# Antibody swaps against a COX assembly mitochondrial protein

The target is a COX assembly mitochondrial protein from Ustilaginaceae, possibly a single domain of it: MSSSTSDSTRPQRILSNREEDTLMKQQKAKALKQCRAQMQDFVECSKTRTISMLWSCRDQKHALRDCLRTYTSEEAMEREKQTFLQQPRDSDSRHV

The starting antibody Fv, numbered sequentially along each chain, is: VH: EVQLQESGTELVKPGASVKISCKASGYTFKYYFSHWVKQRPEQGLEWIGYIFTFFGYTKYNEKFKVKATLTADQSSSTAYMQLNSLTSEDSAVYFCKRNDFENPDKEYWGQGTTLTVSS VL: DIELTQSPSSLSASLGGKVTITCKASQDILGFLGWYQHKPGKGPRLLIHYTGALQPGIPSRFRGSGSGRDYSFSISNLEGGDIATYYCLQGYLHATFGGGTKLEIK

Backbone model:
Amino acid sequence: MSSSTSDSTRPQRILSNREEDTLMKQQKAKALKQCRAQMQDFVECSKTRTISMLWSCRDQKHALRDCLRTYTSEEAMEREKQTFLQQPRDSDSRHV
Amino acid sequence: EVQLQESGTELVKPGASVKISCKASGYTFKYYFSHWVKQRPEQGLEWIGYIFTFFGYTKYNEKFKVKATLTADQSSSTAYMQLNSLTSEDSAVYFCKRNDFENPDKEYWGQGTTLTVSS
Amino acid sequence: DIELTQSPSSLSASLGGKVTITCKASQDILGFLGWYQHKPGKGPRLLIHYTGALQPGIPSRFRGSGSGRDYSFSISNLEGGDIATYYCLQGYLHATFGGGTKLEIK
């Protein structure tokens, strides 16, 4: 219901819907960039095929799947949420 | 559970363009192929092409490479097909179909979009 | 592109009977052939993928077989609900539908 704001320091907070959406967008962008080579390998192997690429390009499919899971799986998202929640708020950039 | 909802029936003039949508529910981080299929009333089914939506990679049946443009919006889980320079030959029912990248044997179909190009 | 010749184009059979539909490819498609059921007003329904693998929820009276260029599909114990047009689809190179088979049951 309420979202965390940058001027709020609260222990044991959870991510707001907006913060979660931002992390998801960041992880999708990372996956798009970091998995481009695996995607290109899969596409090159499968360029004349439709369903048969599941068998003939199995190694390339698995490499792409594993790369995508690194950034966008439920496990990956949970790790990024925990890392985000452990980051200091912007109060560290201020001094009395 | 995945459900596909296509845009509604279209009545358009010759020479115009139309953009048909196919929205899925139940996909948040899934990677999928979105295929399009044409059915004319007295004819069977023709495969138009697909898009691998996350990457935007497309593959077309050569018959449709100039006629159709496939795009996708990953954030709304929606795939699109634009048909250009419409003629009466484009009057048909258009189905979207999706296959999950990781479990491609699971496939889902939209309800179909009826396009009528009036003369 | 790969052409699929589906036969027959139509057929009529009795309740409880058996029918067989064939699909011949213009080249070896290595078993990448599926069978669809299509009823008016609905989207096509995949029954069988990779030659003979039944989709979840499809009864075993539907059967597919074949290899290379030659594939067949059969329905046993025909029911009124089997009235439909059936299509083969190859997914080896691009995607190509067969011409379809209209099934009527008396």

All structures and binding changes here are computed predictions, not experimental observations.

## The aromatic side chains

Does the antibody bind better or worse with heavy-chain F55L and Y57P? Worse, the prediction says. In CDR-H2, Phe55 lies against the target's Leu32, Met39, Leu64 and Leu68, while Tyr57 covers its Met39 and Val43. The variant cannot be placed reliably. Losing both rings probably leaves this greasy helical surface poorly covered, and proline may bend the loop, but neither swap is isolated.

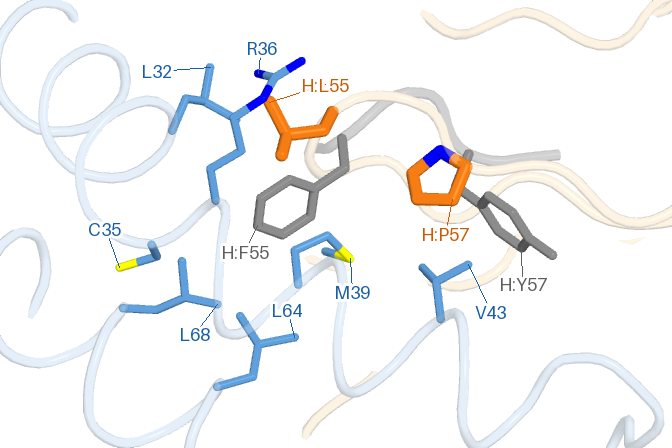
Heavy-chain F55L and Y57P near target Leu32, Met39 and Val43, with old side chains gray, new ones orange and target residues blue. Only one of the repeated predictions is pictured each time, with dashes for its possible hydrogen bonds; only those that persist from model to model count as bonds in the text.

Does heavy-chain F55R make a better binder than the current lead? No, it is predicted to be far poorer. No dependable structure emerges, but arginine would bring a charge among the target's leucines and methionine, which likely suit the nonpolar phenylalanine much better.

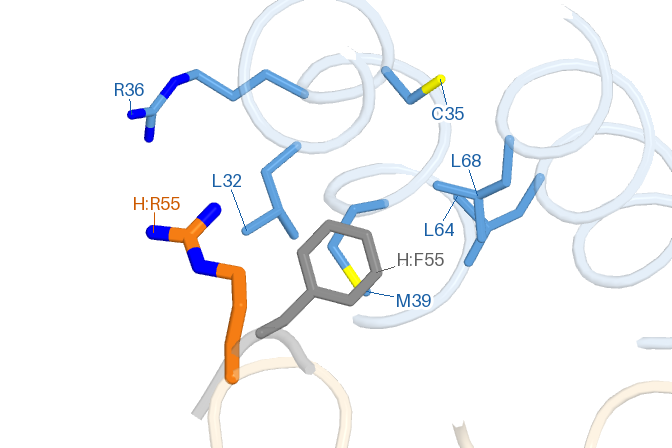
Heavy-chain F55R near target Leu32, Met39, Leu64 and Leu68.

Will heavy-chain F101I with light-chain G91T bind worse? Yes, far worse in the model. Phe101 in CDR-H3 nestles against the target's Phe42, Lys61, Leu64 and Arg65, and Gly91 in CDR-L3 makes backbone hydrogen bonds with its Ile51 and Ser52. The new arrangement is uncertain. Isoleucine may fill the ring's space badly, threonine may crowd the paired backbones, or both.

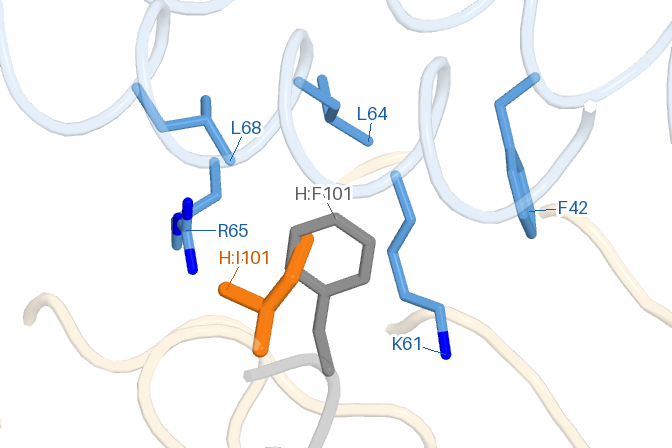
Heavy-chain F101I near target Phe42, Lys61, Leu64 and Arg65.

Does light-chain F32S bind more tightly? No, less tightly, as computed. Phe32 in CDR-L1 rests against the target's Ser52 and Trp55. Serine hydrogen-bonds to Ser52, and light-chain Leu89 reaches the target's Ile51, but these gains apparently cannot replace the ring's contact with tryptophan.

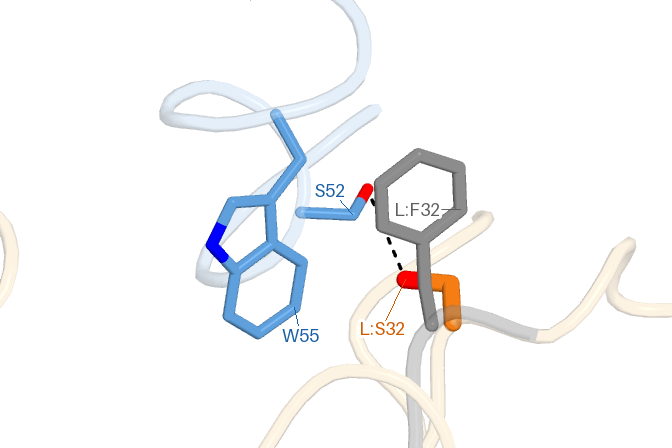
Light-chain F32S near target Ser52 and Trp55, with the old binder laid onto the new pose.

Does heavy-chain F101Y impair binding? Yes, it is predicted to. Tyrosine adds only a hydroxyl, yet the variant has no trustworthy placement. The site beside the target's Phe42 and Leu64 may lack the room or the hydrogen-bond partner that group needs.

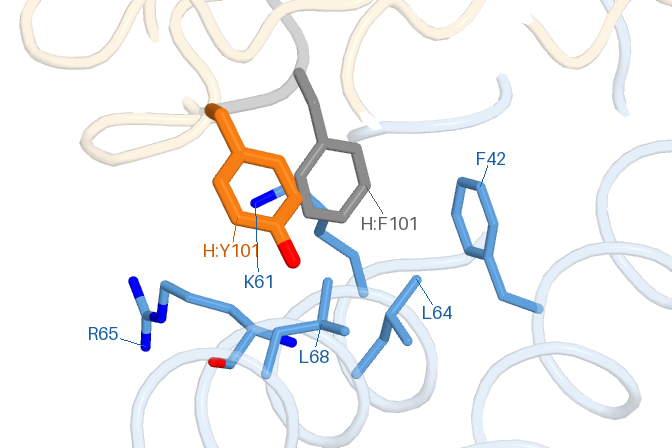
Heavy-chain F101Y near target Phe42, Lys61 and Leu64.

Is binding better or worse with heavy-chain F54W? Predicted binding drops sharply. Phe54 in CDR-H2 sits against the target's Lys28, Ala31 and Leu32. Tryptophan's contacts cannot be established, though its larger ring may not fit so close to the helix.

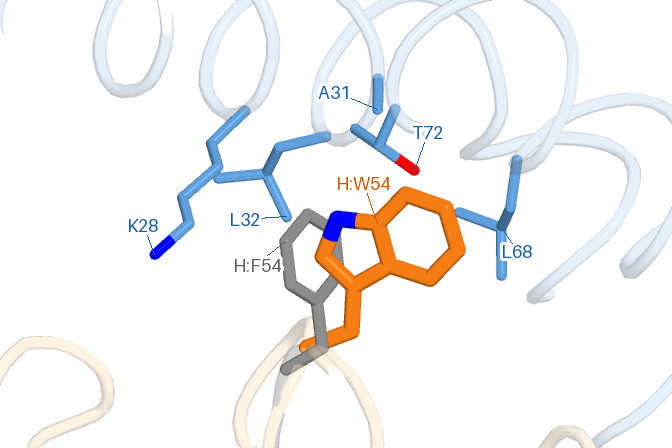
Heavy-chain F54W near target Lys28, Ala31 and Leu32, with the variant laid onto the earlier pose.

## Along CDR-H3 and CDR-L3

Is the heavy-chain N99Q version a better binder? Yes, by prediction, and it becomes the current lead. Asn99 in CDR-H3 has no consistent contact with the target. Glutamine keeps the amide but is a carbon longer, just enough to graze the target's Ile51, Leu54 and Trp55. That reach may help, though such faint contacts are only a partial explanation.

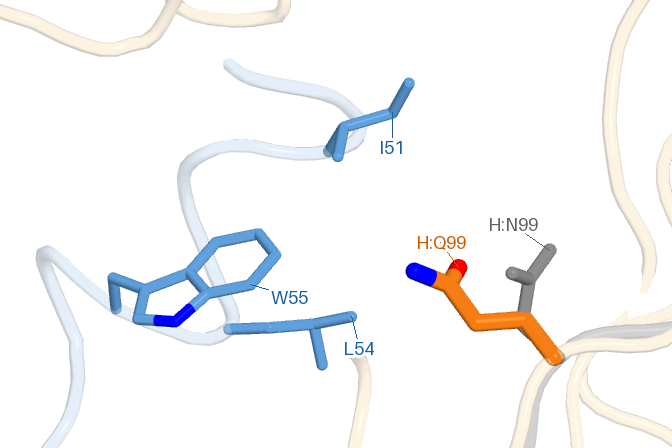
Heavy-chain N99Q near target Ile51, Leu54 and Trp55.

Is heavy-chain E102Y going to bind worse? Yes, worse is the expectation. Glu102 in CDR-H3 leans on the target's Arg65, forms a salt bridge with its Arg69 and bonds through the backbone to its Lys61. Tyrosine touches both arginines but loses the bridge and the hydrogen bond. An acid seems better suited to this positive patch.

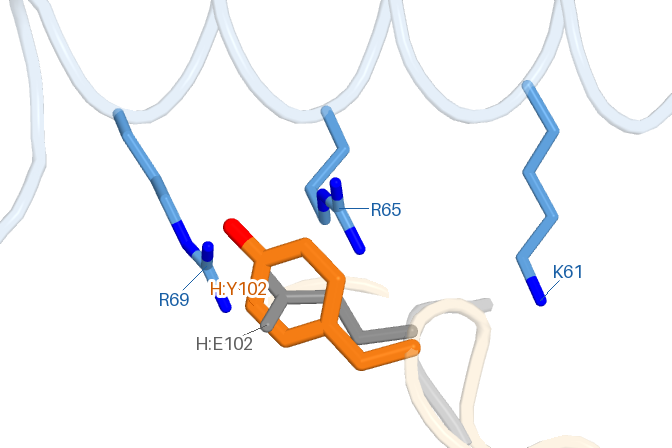
Heavy-chain E102Y near target Lys61, Arg65 and Arg69.

Does light-chain L93G tighten binding? No, the computed binding is about as tight, so the lead stays. Leu93 in CDR-L3 contacts the target's Thr48, whereas glycine makes a backbone hydrogen bond to its Thr50. In the same loop, Ala95 gains a bond to Thr50, His94 loses one, and Tyr92 meets the target's Arg49. These exchanges appear to cancel.

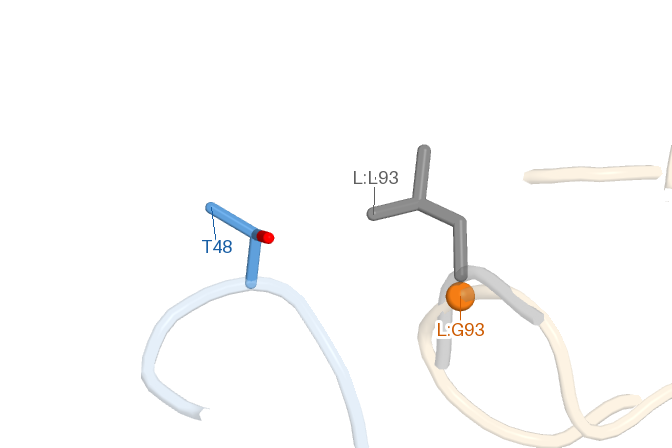
Light-chain L93G near target Thr48.

Does heavy-chain D105Q impair binding? No, predicted binding is left intact, and the swap is not kept. Asp105 in CDR-H3 only brushes the target's Trp55, and glutamine makes no lasting contact, so little seems to be at stake.

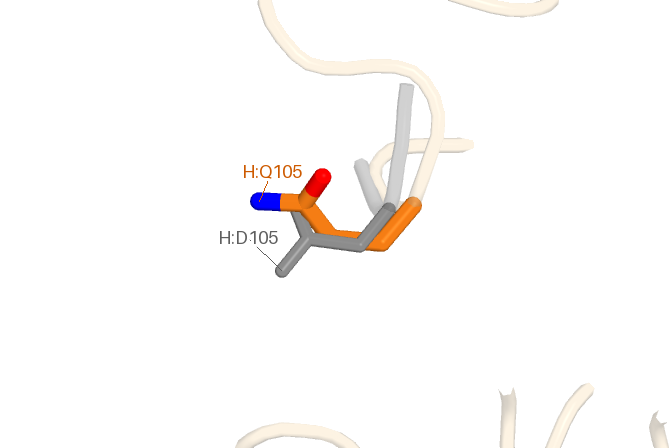
Heavy-chain D105Q, with no target residue close enough to draw.

Does the antibody hold the target more or less firmly with heavy-chain K106R and light-chain A95S? Neither, binding is modelled as about the same, and the lead is unchanged. At heavy-chain 106 in CDR-H3, neither lysine nor arginine engages the target. In CDR-L3, Ala95 skims the target's Thr50 and Ile51, while serine hydrogen-bonds to Thr50 and neighboring His94 gains a backbone bond with the target's Thr48. Added hydrogen bonds may bring little when they replace bonds to water.

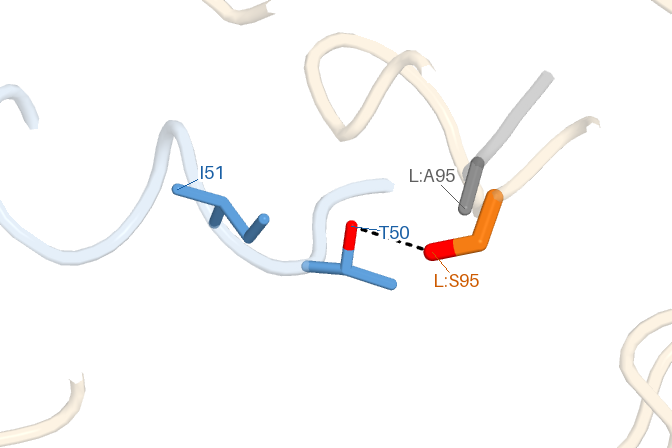
Light-chain A95S near target Thr50 and Ile51.

## Around the target's Thr50

Do heavy-chain Y50W, F52Y and K59E make a better binder? No, a far poorer one in the prediction. All sit in CDR-H2. Tyr50 touches the target's Thr50 and Met53, but tryptophan keeps only Met53. Phe52 touches the target's Met39 and Phe42, but tyrosine keeps only Met39. Lys59 hydrogen-bonds to the target backbone at Ser46, Lys47 and Arg49, while glutamate, which cannot donate such bonds, merely grazes Lys47. Any of these losses could matter, and new light-chain contacts from Leu89 and Ala95 do not rescue the result.

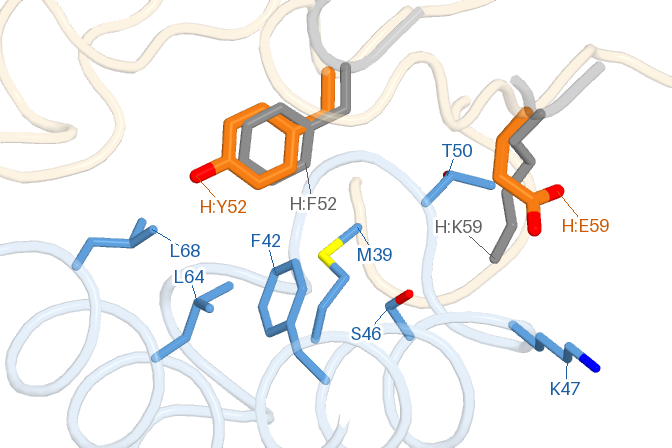
Heavy-chain K59E and F52Y near target Met39, Phe42, Ser46 and Lys47.

Will heavy-chain Y50F with light-chain L93G and A95V bind worse? No, it is predicted to bind better, and all three swaps enter the current lead. Phe50 keeps tyrosine's contacts with the target's Thr50 and Met53 without the hydroxyl. Gly93 trades contact with the target's Thr48 for backbone bonds to Thr50, and Val95 settles against the target's Ile51, which alanine only skims. Light-chain Tyr92 gains a contact, while light-chain His94 and heavy-chain Lys59 each give up a hydrogen bond. Since L93G alone is neutral, the gain probably needs one or both of the other swaps, perhaps through a better nonpolar fit.

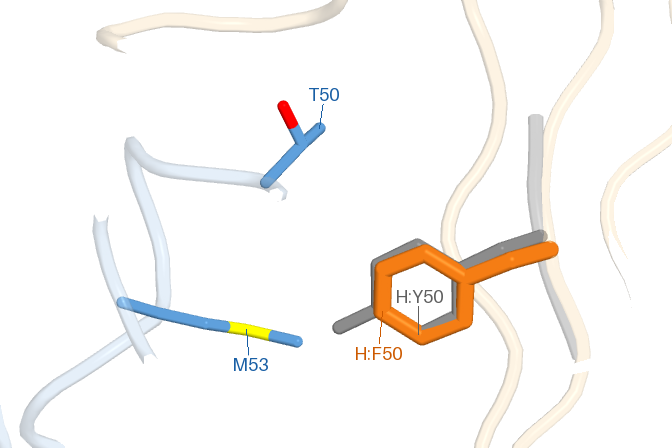
Heavy-chain Y50F near target Thr50 and Met53.

## CDR-H1 and the third loop of each chain

Do heavy-chain Y31F and P104M give tighter binding than the current lead? Yes, tighter in the model, and both are carried forward. In CDR-H1, Phe31 keeps tyrosine's contact with the target's Leu68 and replaces a hydrogen bond to its Thr72 with packing. In CDR-H3, Pro104 touches the target's Leu54 and Trp55, whereas methionine reaches Ile51 and Leu54. Heavy-chain Lys59 rearranges its bonds, and light-chain Gly93 and Val95 lose some contact. A flexible, greasy side chain plausibly suits Ile51 and Leu54, but the credit cannot be divided between the swaps.

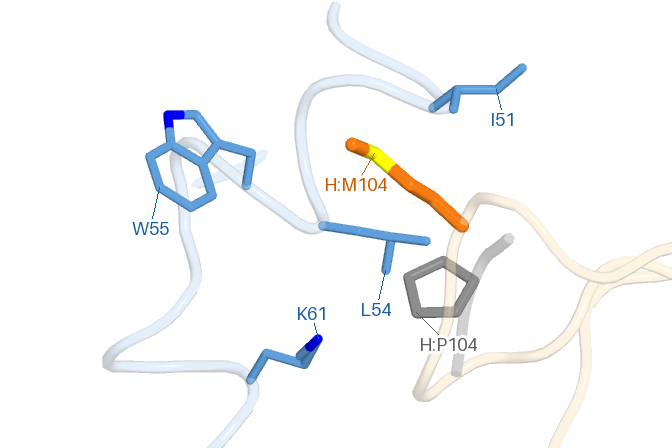
Heavy-chain P104M near target Ile51, Leu54 and Trp55.

Does heavy-chain K30N impair binding? No, it is expected to stay about level, so the lead stands. Neither side chain holds a contact with the target from this CDR-H1 position. Elsewhere, heavy-chain Tyr57 gains a hydrogen bond to the target's Ser46, and heavy-chain Glu102 loses its salt bridge, which suggests the bridge alone is not decisive.

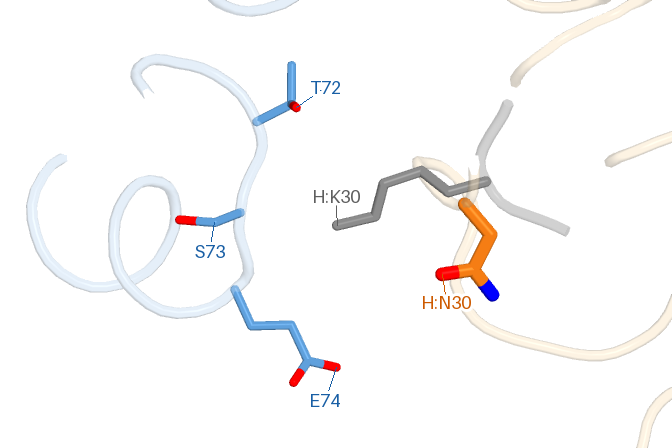
Heavy-chain K30N near target Thr72, Ser73 and Glu74.

Is heavy-chain F31L better or worse? Neither, the predictions are on par, and Phe31 stays. Leucine keeps the target's Leu68 but lets go of its Thr72. Heavy-chain Tyr27 picks up bonds to the target backbone at Thr72 and Ser73, perhaps compensating, while the Glu102 salt bridge again disappears. A ring seems optional here.

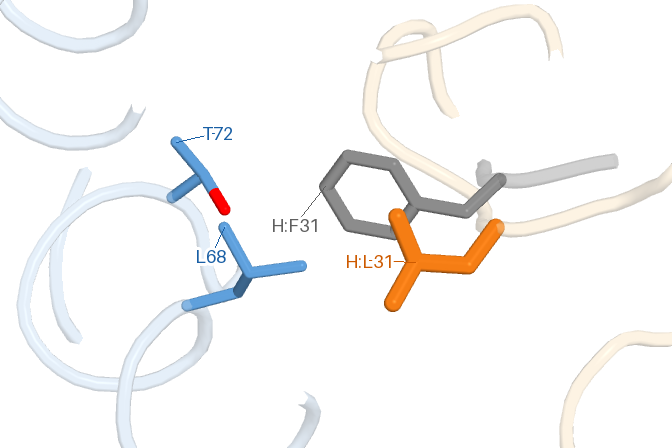
Heavy-chain F31L near target Leu68 and Thr72.

Does heavy-chain F101M with light-chain G91L and H94Y make a better binder? No, the computed binding is far poorer. Met101 retains the target's Lys61, Leu64 and Arg65 but misses its Phe42. Leu91 touches the target's Ser52 yet loses glycine's backbone bonds to Thr50, Ile51 and Ser52. Tyr94 loses histidine's backbone bond to the target's Thr48. The antibody shifts, gaining some contacts while heavy-chain Trp47 and Phe50 leave Thr50. Several anchors seem to give way together, so no single swap can be blamed.

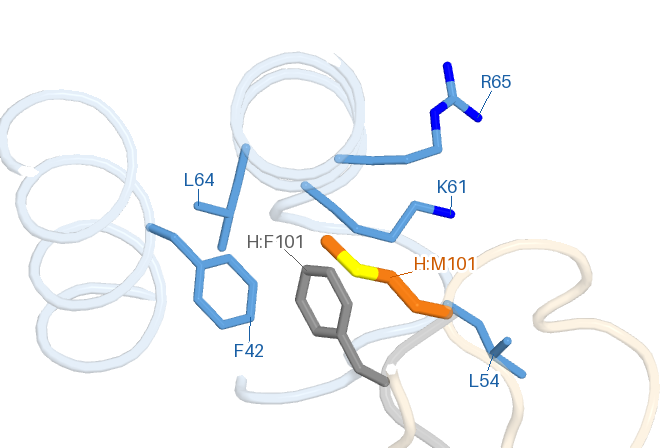
Heavy-chain F101M near target Phe42, Lys61, Leu64 and Arg65.

Is heavy-chain F101A going to bind worse? Yes, far worse by prediction. Alanine only brushes the target's Arg65 and Leu68, leaving the ring's site empty. The antibody repositions: heavy-chain Phe50 and Phe52 reach the target's Phe42 and Leu64, while heavy-chain Phe33 leaves its Met53 and Leu54. Together with the tyrosine result, this suggests a site closely matched to phenylalanine.

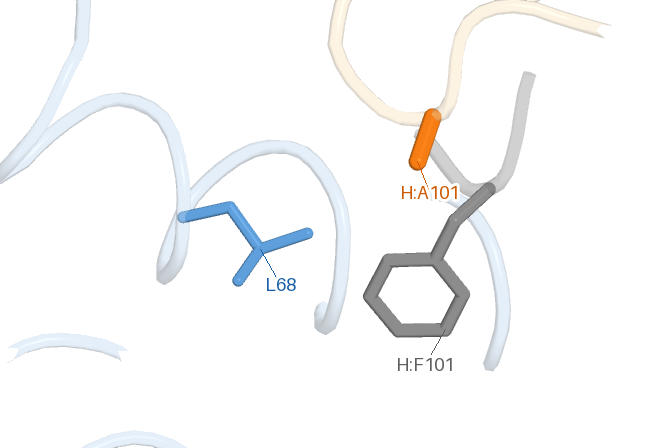
Heavy-chain F101A near target Leu68, with the old binder laid onto the new pose.

## What the target wants

The best design carries heavy-chain Y31F, Y50F, N99Q and P104M with light-chain L93G and A95V. It is predicted to bind far better than the start, with a confidently modelled interface.

Its sequence is: VH: EVQLQESGTELVKPGASVKISCKASGYTFKFYFSHWVKQRPEQGLEWIGFIFTFFGYTKYNEKFKVKATLTADQSSSTAYMQLNSLTSEDSAVYFCKRQDFENMDKEYWGQGTTLTVSS VL: DIELTQSPSSLSASLGGKVTITCKASQDILGFLGWYQHKPGKGPRLLIHYTGALQPGIPSRFRGSGSGRDYSFSISNLEGGDIATYYCLQGYGHVTFGGGTKLEIK

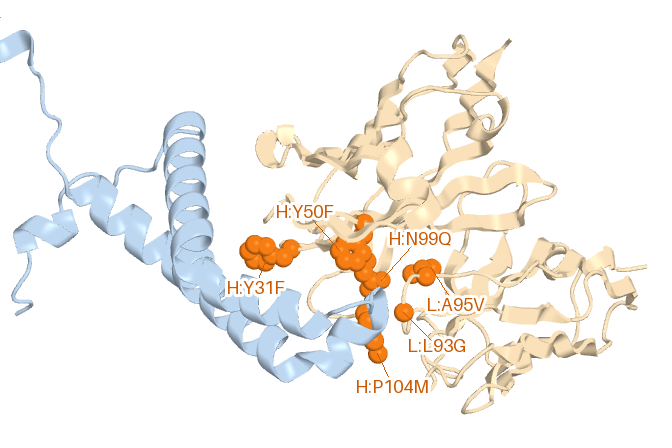
The final complex, with the target pale blue, the binder pale orange and side chains that differ from the start as orange spheres.

The predictions favor well-fitted nonpolar rings against the target's helices. Heavy-chain Phe54 and Phe55 cover the patch around Leu32 and Leu68, heavy-chain Phe101 sits by Phe42 and Leu64, and light-chain Phe32 meets Trp55. Heavy-chain Phe33, Phe50, Phe52 and Tyr57 extend that surface, though they are not tested singly. Heavy-chain position 31 accepts phenylalanine or leucine. Near the target's Ile51 and Leu54, the predictions favor heavy-chain Gln99 and, as part of a paired swap, Met104.

The target's stretch from Ser46 to Ser52 appears to want hydrogen bonds, many involving backbone. Heavy-chain Lys59 and a CDR-L3 with glycines at 91 and 93 supply them, with light-chain Val95 alongside. Beside the target's arginines, heavy-chain Glu102 is preferred to tyrosine.

The predictions argue against a charge at heavy-chain 55, a larger ring at heavy-chain 54, replacing heavy-chain Phe101 or shrinking light-chain Phe32 to serine. Side chains at light-chain 91 and an acid at heavy-chain 59 are suspect, though seen only in combinations. The swaps tried at heavy-chain 30, 105 and 106 offer no predicted gain.